Target, a 3-hydroxylacyl-ACP dehydratase from Treponema: MTDDALPQQMDRSMIEKLLPHKGKMFLQDRITSYDPEANIICTEFDVKEDCIFYDVAAGGIPGWASFEIMAQGISALASIKRILRHDMTPPKSGVVLSVTDFSAAQSVFKKGEVLYMTVSEDCCVGNVYKYFCRLYLDRDKTDLKIQTNISVMEVDDIRGVLENNV

Starting design, an 87-residue minibinder: LDEDKVKTLNLIFLLSDGSTYDIVIKLQGRTATITINGGDEVVYEFTEEEVEEAEEIAEESEFDEEYVQVNYYFNLAAKQAMKLIEQ

Backbone model:
């Protein structure tokens, strides 16, 4: 019935096939669930030294860095939806435009902590999509630490967006 | 990064307490020029290590190398912008 039998749970190696990010910029360790109809994805990230935002003096990553981690969840959901629709057109680039209503109950997430995140689409206008994002320190999602909205712009060619901005 | 072209990214960061940060990051060559809320430009020169890492990540990518590299530099610059905000 469905050759769309992507697993509901994905490990790091599977997620690497969904995203362009590499090395210290790859900030996804697990997808635990997704619902393309509801536009929701749940992801996990293990705080580690091999991370672009790692601050050795703090022994972790700053809370504001979570916006990029959650934005990669947005990208992963978009990739999953393309696969499920059998969309073979080249993937579009995403550019984070804004992080709004950002609140953090914890300023640093320490090495060894696991971040549990939920990202869901709130709305879209044209090629700009707004996602409601939450980050917890527990699998049962009772210890909320970050809440924000992230708006991303989908573009066909990032060069046209970034160049010649006199 | 290209020495002849400027890549400009704008990140708007609004905190729940009403604080607002309009962060403009201009990438060129080995530098990022950061402006917060229309204030004075702050220039950050990427370290040799940061440049080497950006080049390695881009060379190893199966995706658009320019996008991967620009995204890496953008996040390094955003890190610097947030340090300026937090001080």

The site includes a target strand and adjoining residues from Val96 to Ser103, which pair with the binder's first strand. The binder's second helix lies across a largely hydrophobic target surface formed by Pro20, Met25, Ile52, Phe53 and Trp64. A target helix carrying Ile158, Arg159, Leu162 and Glu163 borders the site. All structures and effects here come from computation, not from experiment. Each round mutates the parent sequence, meaning the best design up to that point.

Round 1 puts threonine in place of Ile12, tryptophan in place of Tyr67 and threonine in place of Leu76. With these applied, predicted binding is reduced. On the binder's strand, residue 12 loses its backbone hydrogen bond to target Leu97. Trp67 reaches target His21 but drops the tyrosine's hydrogen bond to the target Gly94 backbone, and the short, polar Thr76 only grazes target Ile52. Any of these losses could be responsible.

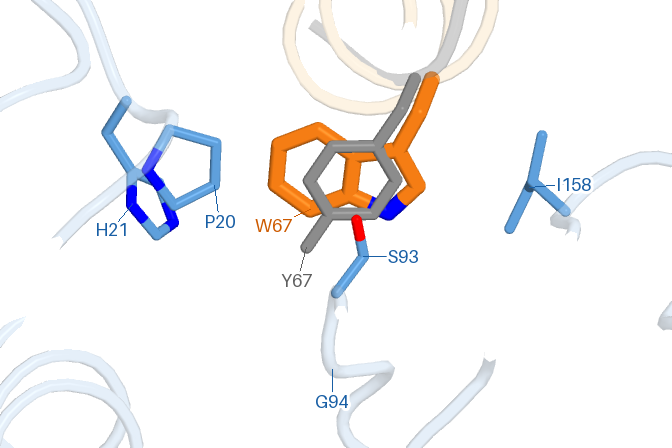
Tryptophan in place of Tyr67 near target Pro20, His21 and Gly94, with the old side chain gray, the new one orange and target residues blue. Each close-up shows one of several predicted models, with close polar atoms joined by dashes; the text goes by what most predictions agree on, which may be fewer bonds.

Round 2 tries tyrosine in place of Lys79 and isoleucine in place of Met82, both on the second helix. The computed effect on binding, judged against the parent sequence, is a reduction. Lys79 hydrogen-bonds to the backbone of target Ile52 and rests against target Trp64, whereas the tyrosine lies against target Phe53 and Pro62. Ile82 keeps target Trp64 and adds Phe67, so the loss of the lysine's contacts is the more apparent cost.

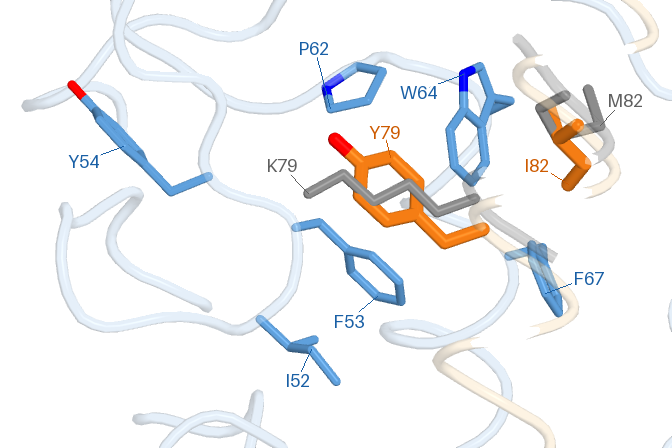
Tyrosine in place of Lys79 and isoleucine in place of Met82, with target Ile52, Phe53, Pro62, Trp64 and Phe67.

Round 3 has asparagine in place of Lys5 and isoleucine in place of Leu11. The predicted effect is that binding gets weaker. Neutral Asn5 cannot keep the lysine's salt bridge to target Glu163. Residue 11 meets the target strand only lightly in either form, but binder Ile12 and Phe13 lose their side-chain contacts with target Ser98 and Phe102, respectively. The strand may sit less well with a β-branched residue here.

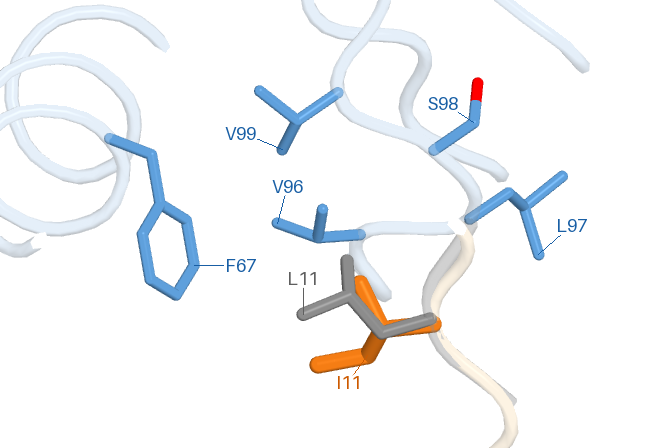
Isoleucine in place of Leu11, beside target Phe67 and Val96 to Val99.

Round 4 introduces serine in place of Leu14. This variant behaves as an improved binder in the prediction. The backbone hydrogen bonds to target Val99, Asp101 and Phe102 remain, and the leucine's contact with target Thr100 gives way to an extra hydrogen bond to the Asp101 backbone. A small hydroxyl side chain probably suits this polar stretch better. Binder Glu66 also gains a salt bridge to target Arg159. Ser14 joins the parent sequence.

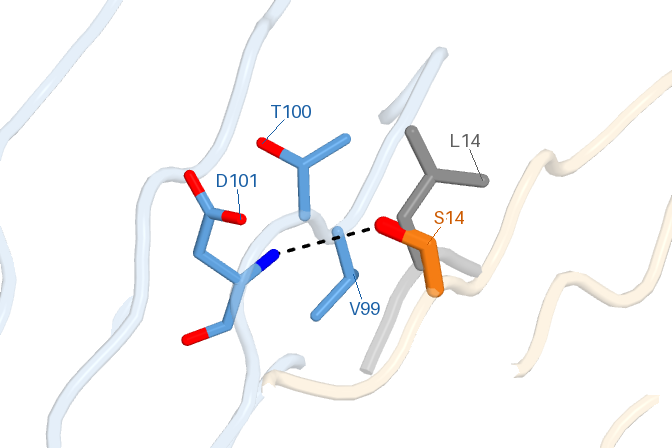
Serine in place of Leu14, facing target Val99, Thr100 and Asp101.

Round 5 puts tyrosine in place of Lys7, on the first strand. The variant's modelled grip on the target is looser than before. The ring keeps the lysine's contact with target Leu162 and adds Val161, but binder Leu9, Phe13 and Phe63 lose target Leu162, Phe67 and Leu19, respectively. The bulkier residue may shift the binder, and it removes a positive charge near target Glu163.

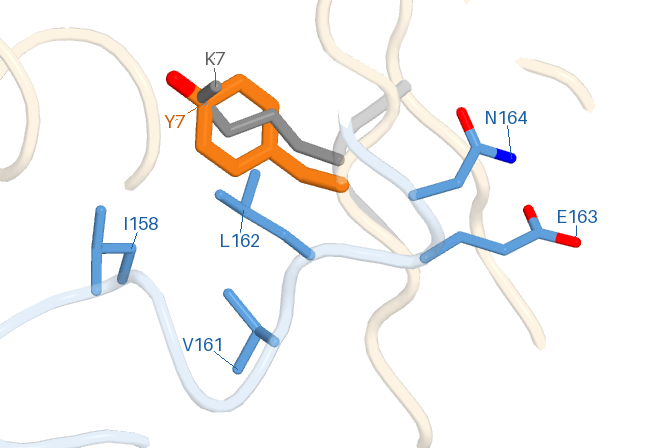
Tyrosine in place of Lys7, near target Val161, Leu162 and Glu163.

Round 6 combines histidine in place of Val6 with asparagine in place of Tyr67. With these mutations, the computed interaction is undisturbed. Loop residue 6 remains peripheral. Asn67 gives up target Pro20, Ser93 and Gly94, but stays against target Ile158 and hydrogen-bonds to the Asp156 backbone, which may compensate. The parent sequence stays as it is.

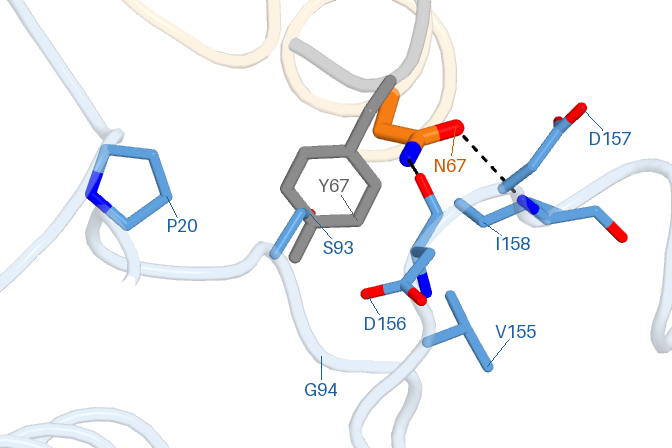
Asparagine in place of Tyr67, with target Pro20, Gly94, Asp156 and Ile158.

Round 7 uses leucine in place of Phe13, valine in place of Phe63 and asparagine in place of Tyr67. With these applied, binding is expected to be reduced. Phe13 fits among target Trp64, Phe67, Val99 and Phe102, while the smaller leucine reaches only Val99. Val63 trades target Leu19, Pro20 and Pro91 for Pro90, and Asn67 now meets only target Val155. Since Asn67 is tolerated in round 6, the lost aromatic packing is a plausible cause.

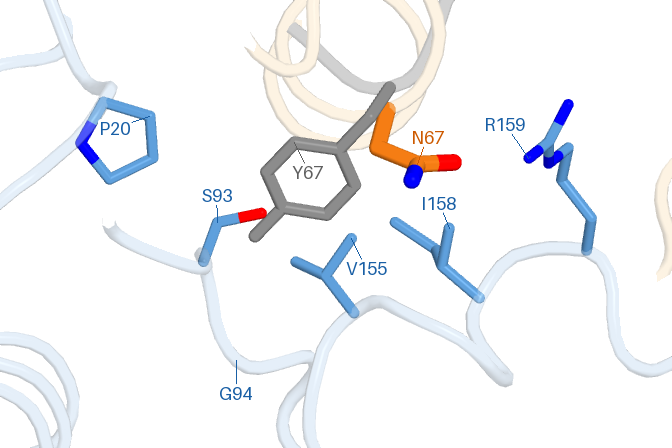
Asparagine in place of Tyr67, with target Pro20, Gly94, Val155 and Ile158.

Round 8 brings aspartate in place of Glu53, glutamate in place of Asp64 and alanine in place of Leu76. Their predicted effect, relative to the parent sequence, is neutral. Asp53, on the first helix, forms a salt bridge with target Lys24. Residue 64 moves away from the like charge of target Asp157 and settles against Pro20, while Ala76 all but loses target Ile52. Gains and losses may cancel, and none of the mutations is kept.

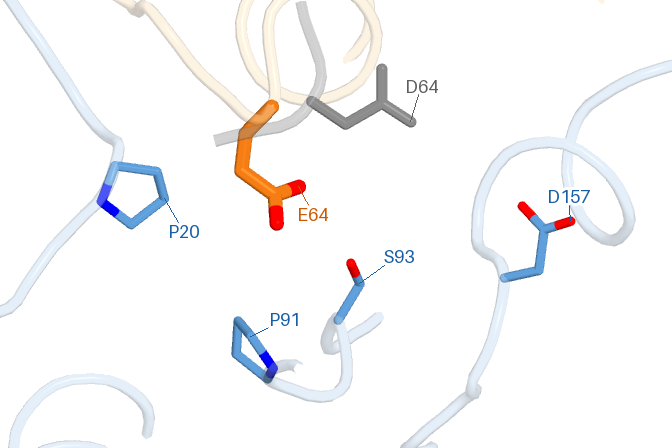
Glutamate in place of Asp64, near target Pro20 and Asp157.

Round 9 has alanine in place of Leu9, lysine in place of Ile12 and glutamate in place of Asp64. The likely effect, as modelled, is that binding gets weaker. Lys12 preserves the backbone pairing with target Leu97 and Val99, and Glu64 only brushes target Arg159. Ala9 is too short to reach target Leu162 as the leucine does, making this hydrophobic contact the leading suspect.

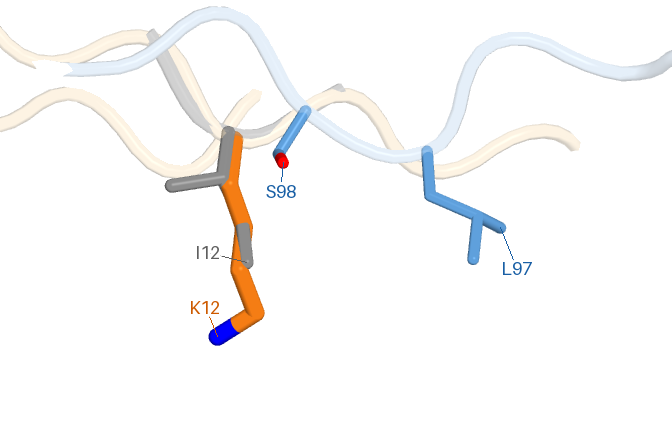
Lysine in place of Ile12, beside target Leu97 and Ser98.

Round 10 pairs glutamate in place of Leu15 with leucine in place of Asn75. In the model, this variant is an improved binder. Leu75 keeps the asparagine's contacts with target Met25, Phe53 and Glu68 and adds Ile52, bringing a nonpolar side chain to a mostly nonpolar patch. Glu15 retains only a faint touch on target Phe102. Leu75 offers the readier explanation, though it is not tested alone, and both mutations enter the parent sequence.

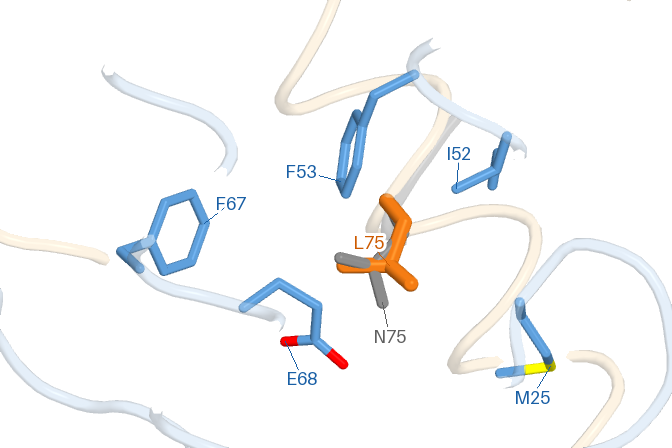
Leucine in place of Asn75, among target Met25, Ile52, Phe53 and Glu68.

Round 11 puts phenylalanine in place of Ile12, tyrosine in place of Ser14 and phenylalanine in place of Ser16. The variant's predicted hold on the target is looser than before. Phe12 keeps the isoleucine's contacts, but Tyr14 loses the serine's extra hydrogen bond to target Asp101, and residues 14 and 16 both lose their backbone bonds to target Phe102. Phe16 instead lies against target Trp64 and Phe102, apparently displacing binder Phe13. Large rings seem to unzip this end of the pairing.

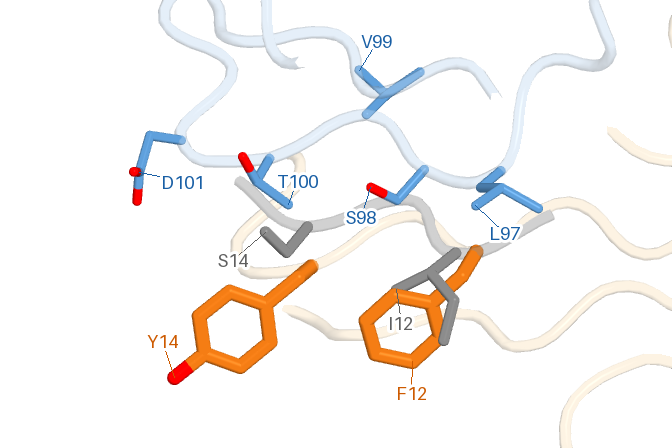
Tyrosine in place of Ser14 and phenylalanine in place of Ile12, along target Leu97 to Asp101.

Round 12 tries tyrosine in place of Lys7 with valine in place of Leu11. These mutations are predicted to undermine the interaction. Tyr7 spreads over target Arg159, Leu162 and Glu163, but the salt bridges that Lys7 and Lys5 make to Glu163 in the parent sequence both disappear. Val11 only skims target Ser98, where the leucine sits firmly. Round 5 suggests that the tyrosine alone could account for the decline.

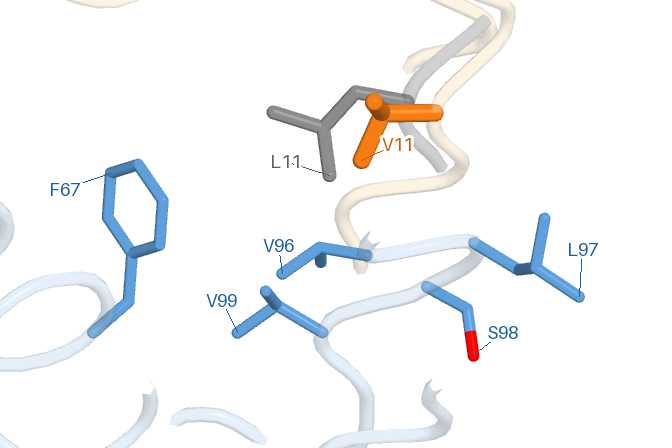
Valine in place of Leu11, near target Phe67 and Val96 to Val99.

Round 13 has lysine in place of Arg30, glutamate in place of Phe63 and leucine in place of Ala78. With these applied, modelled binding is enhanced. Loop residues 30 and 63 make no lasting target contact before or after. Leu78 extends from the second helix to target Trp64 and Phe67, which the alanine cannot reach. That packing plausibly outweighs the loss of binder Glu66's salt bridge to target Arg159 and Tyr67's hydrogen bond to target Gly94, although it is not isolated. All three mutations are carried forward.

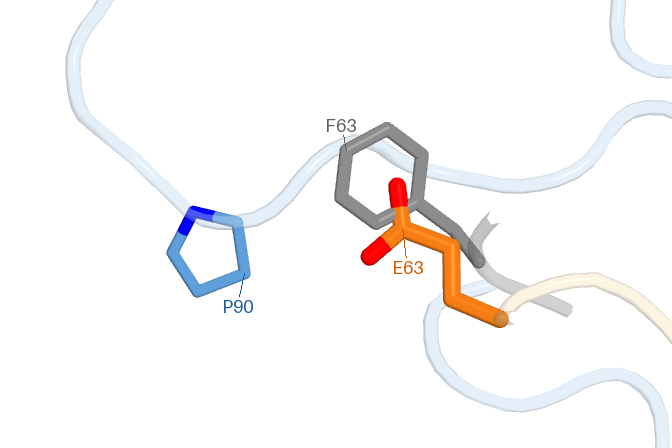
Glutamate in place of Phe63, near target Pro90.

Round 14 puts valine in place of Leu78. The computed effect on binding is neutral. The shorter side chain lets go of target Trp64 but holds Phe67, and binder Tyr67 regains its hydrogen bond to target Gly94. Reaching Phe67 may be enough at this position. The parent sequence keeps leucine.

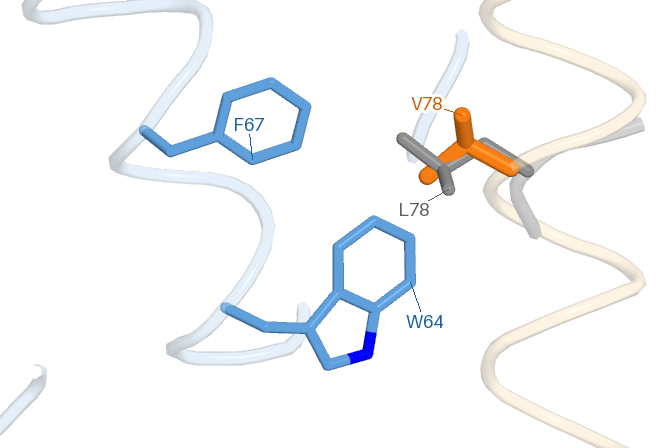
Valine in place of Leu78, beside target Trp64 and Phe67.

Round 15 introduces tyrosine in place of Glu60, tyrosine in place of Ser61 and aspartate in place of Glu66. The expected effect is that binding gets weaker. On the first helix, Tyr61 adds a hydrogen bond to the target Pro20 backbone, but Tyr60 largely loses target Lys22. The shorter Asp66 no longer reaches target Arg159, and binder Lys7 loses its salt bridge to target Glu163. The losses are too scattered to assign to one mutation.

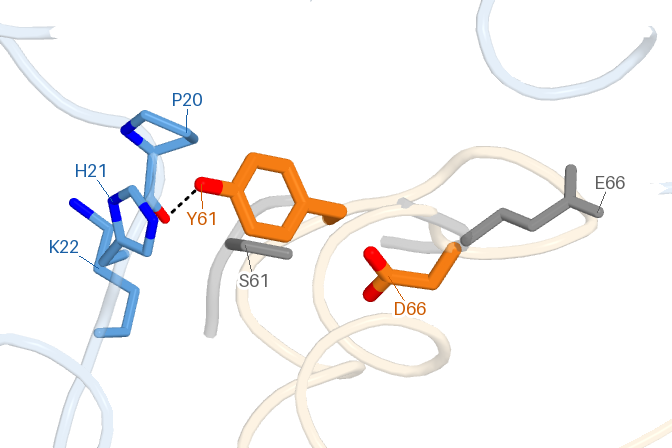
Tyrosine in place of Ser61 and aspartate in place of Glu66, with target Pro20, His21 and Lys22 and the old binder laid onto the new pose.

Round 16 has isoleucine in place of Val6. This variant is predicted to behave as the equal of the parent sequence. Either side chain makes only glancing contact near the target's C-terminus, which probably explains the tolerance. Binder Thr8 loses its backbone hydrogen bond to target Leu162 without evident cost. Val6 stays.

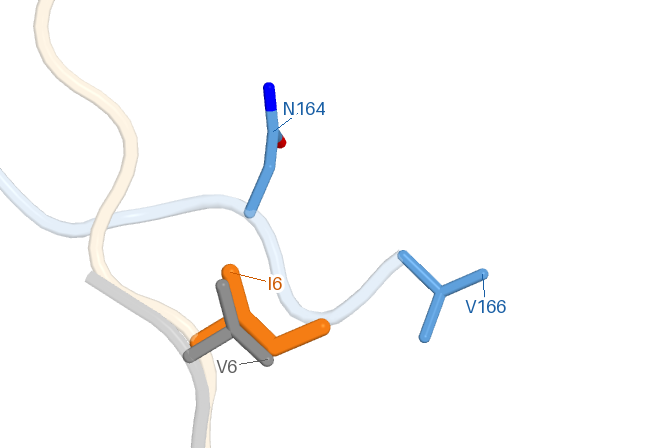
Isoleucine in place of Val6, near target Asn164 and Val166.

Round 17 combines phenylalanine in place of Val68 with leucine in place of Glu86. The computed grip on the target is looser than before. Leu86 gains contact with target Trp64, but Phe68 keeps only Pro20 where the valine spans target Pro20 and Met25. Binder Ile57 and Asp64 also come away from target Lys22 and Pro20, respectively, suggesting that the ring is too bulky for this spot.

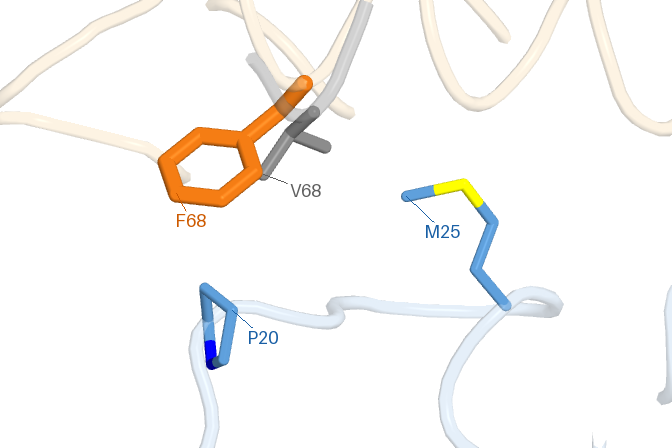
Phenylalanine in place of Val68, with target Pro20 and Met25.

Round 18 puts isoleucine in place of Leu78. The mutation leaves the predicted interaction undisturbed. Like valine, isoleucine retains target Phe67 and gives up Trp64, again suggesting that several branched aliphatic side chains can serve here. Leucine is retained.

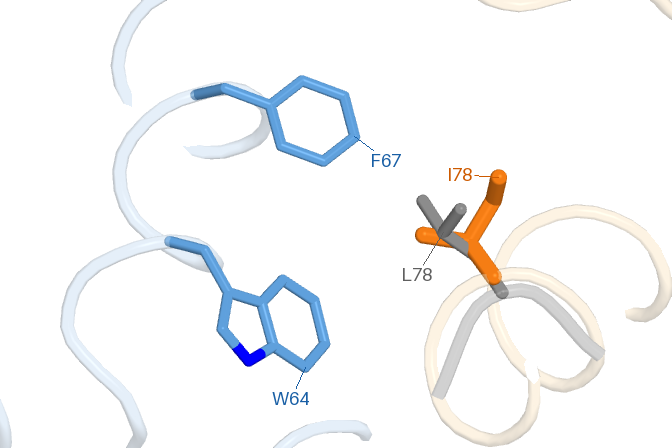
Isoleucine in place of Leu78, beside target Trp64 and Phe67.

The best design overall comes from round 13 and carries Ser14, Glu15, Lys30, Glu63, Leu75 and Leu78. It is predicted to bind far better than the starting design, with a confidently modelled interface.

Final design: LDEDKVKTLNLIFSESDGSTYDIVIKLQGKTATITINGGDEVVYEFTEEEVEEAEEIAEESEEDEEYVQVNYYFLLALKQAMKLIEQ

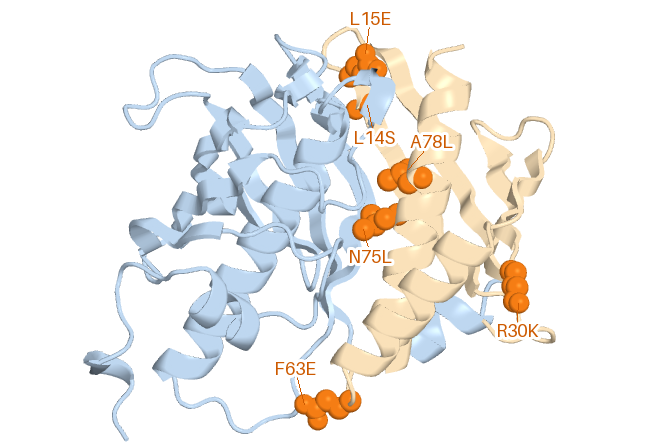
The whole final complex, with the target pale blue, the binder pale orange and the side chains that differ from the start as orange spheres.

For this target, the predictions favor a binder strand whose residues 12, 14 and 16 pair with the backbone of target Leu97 to Phe102. Serine at binder position 14 is the one improvement shown in isolation. The better designs also keep Phe13 against target Trp64 and Phe102, leucines at 9 and 11, and Lys7 beside target Glu163.

On the binder's second helix, they favor moderately sized hydrophobic side chains: leucine at 75 against target Ile52 and Phe53, leucine, isoleucine or valine at 78 against target Phe67, and valine at 68 between target Pro20 and Met25. Lys79 supplies a hydrogen bond to the target Ile52 backbone. Binder position 6 appears permissive, and position 67 can do without its ring in at least one setting.

The predictions argue against tyrosine at binder position 7. With less certainty, because the mutations come in groups, they also discourage large rings at 14, 16, 68 and 79, smaller side chains at 9 and 13, and β-branched residues at 11.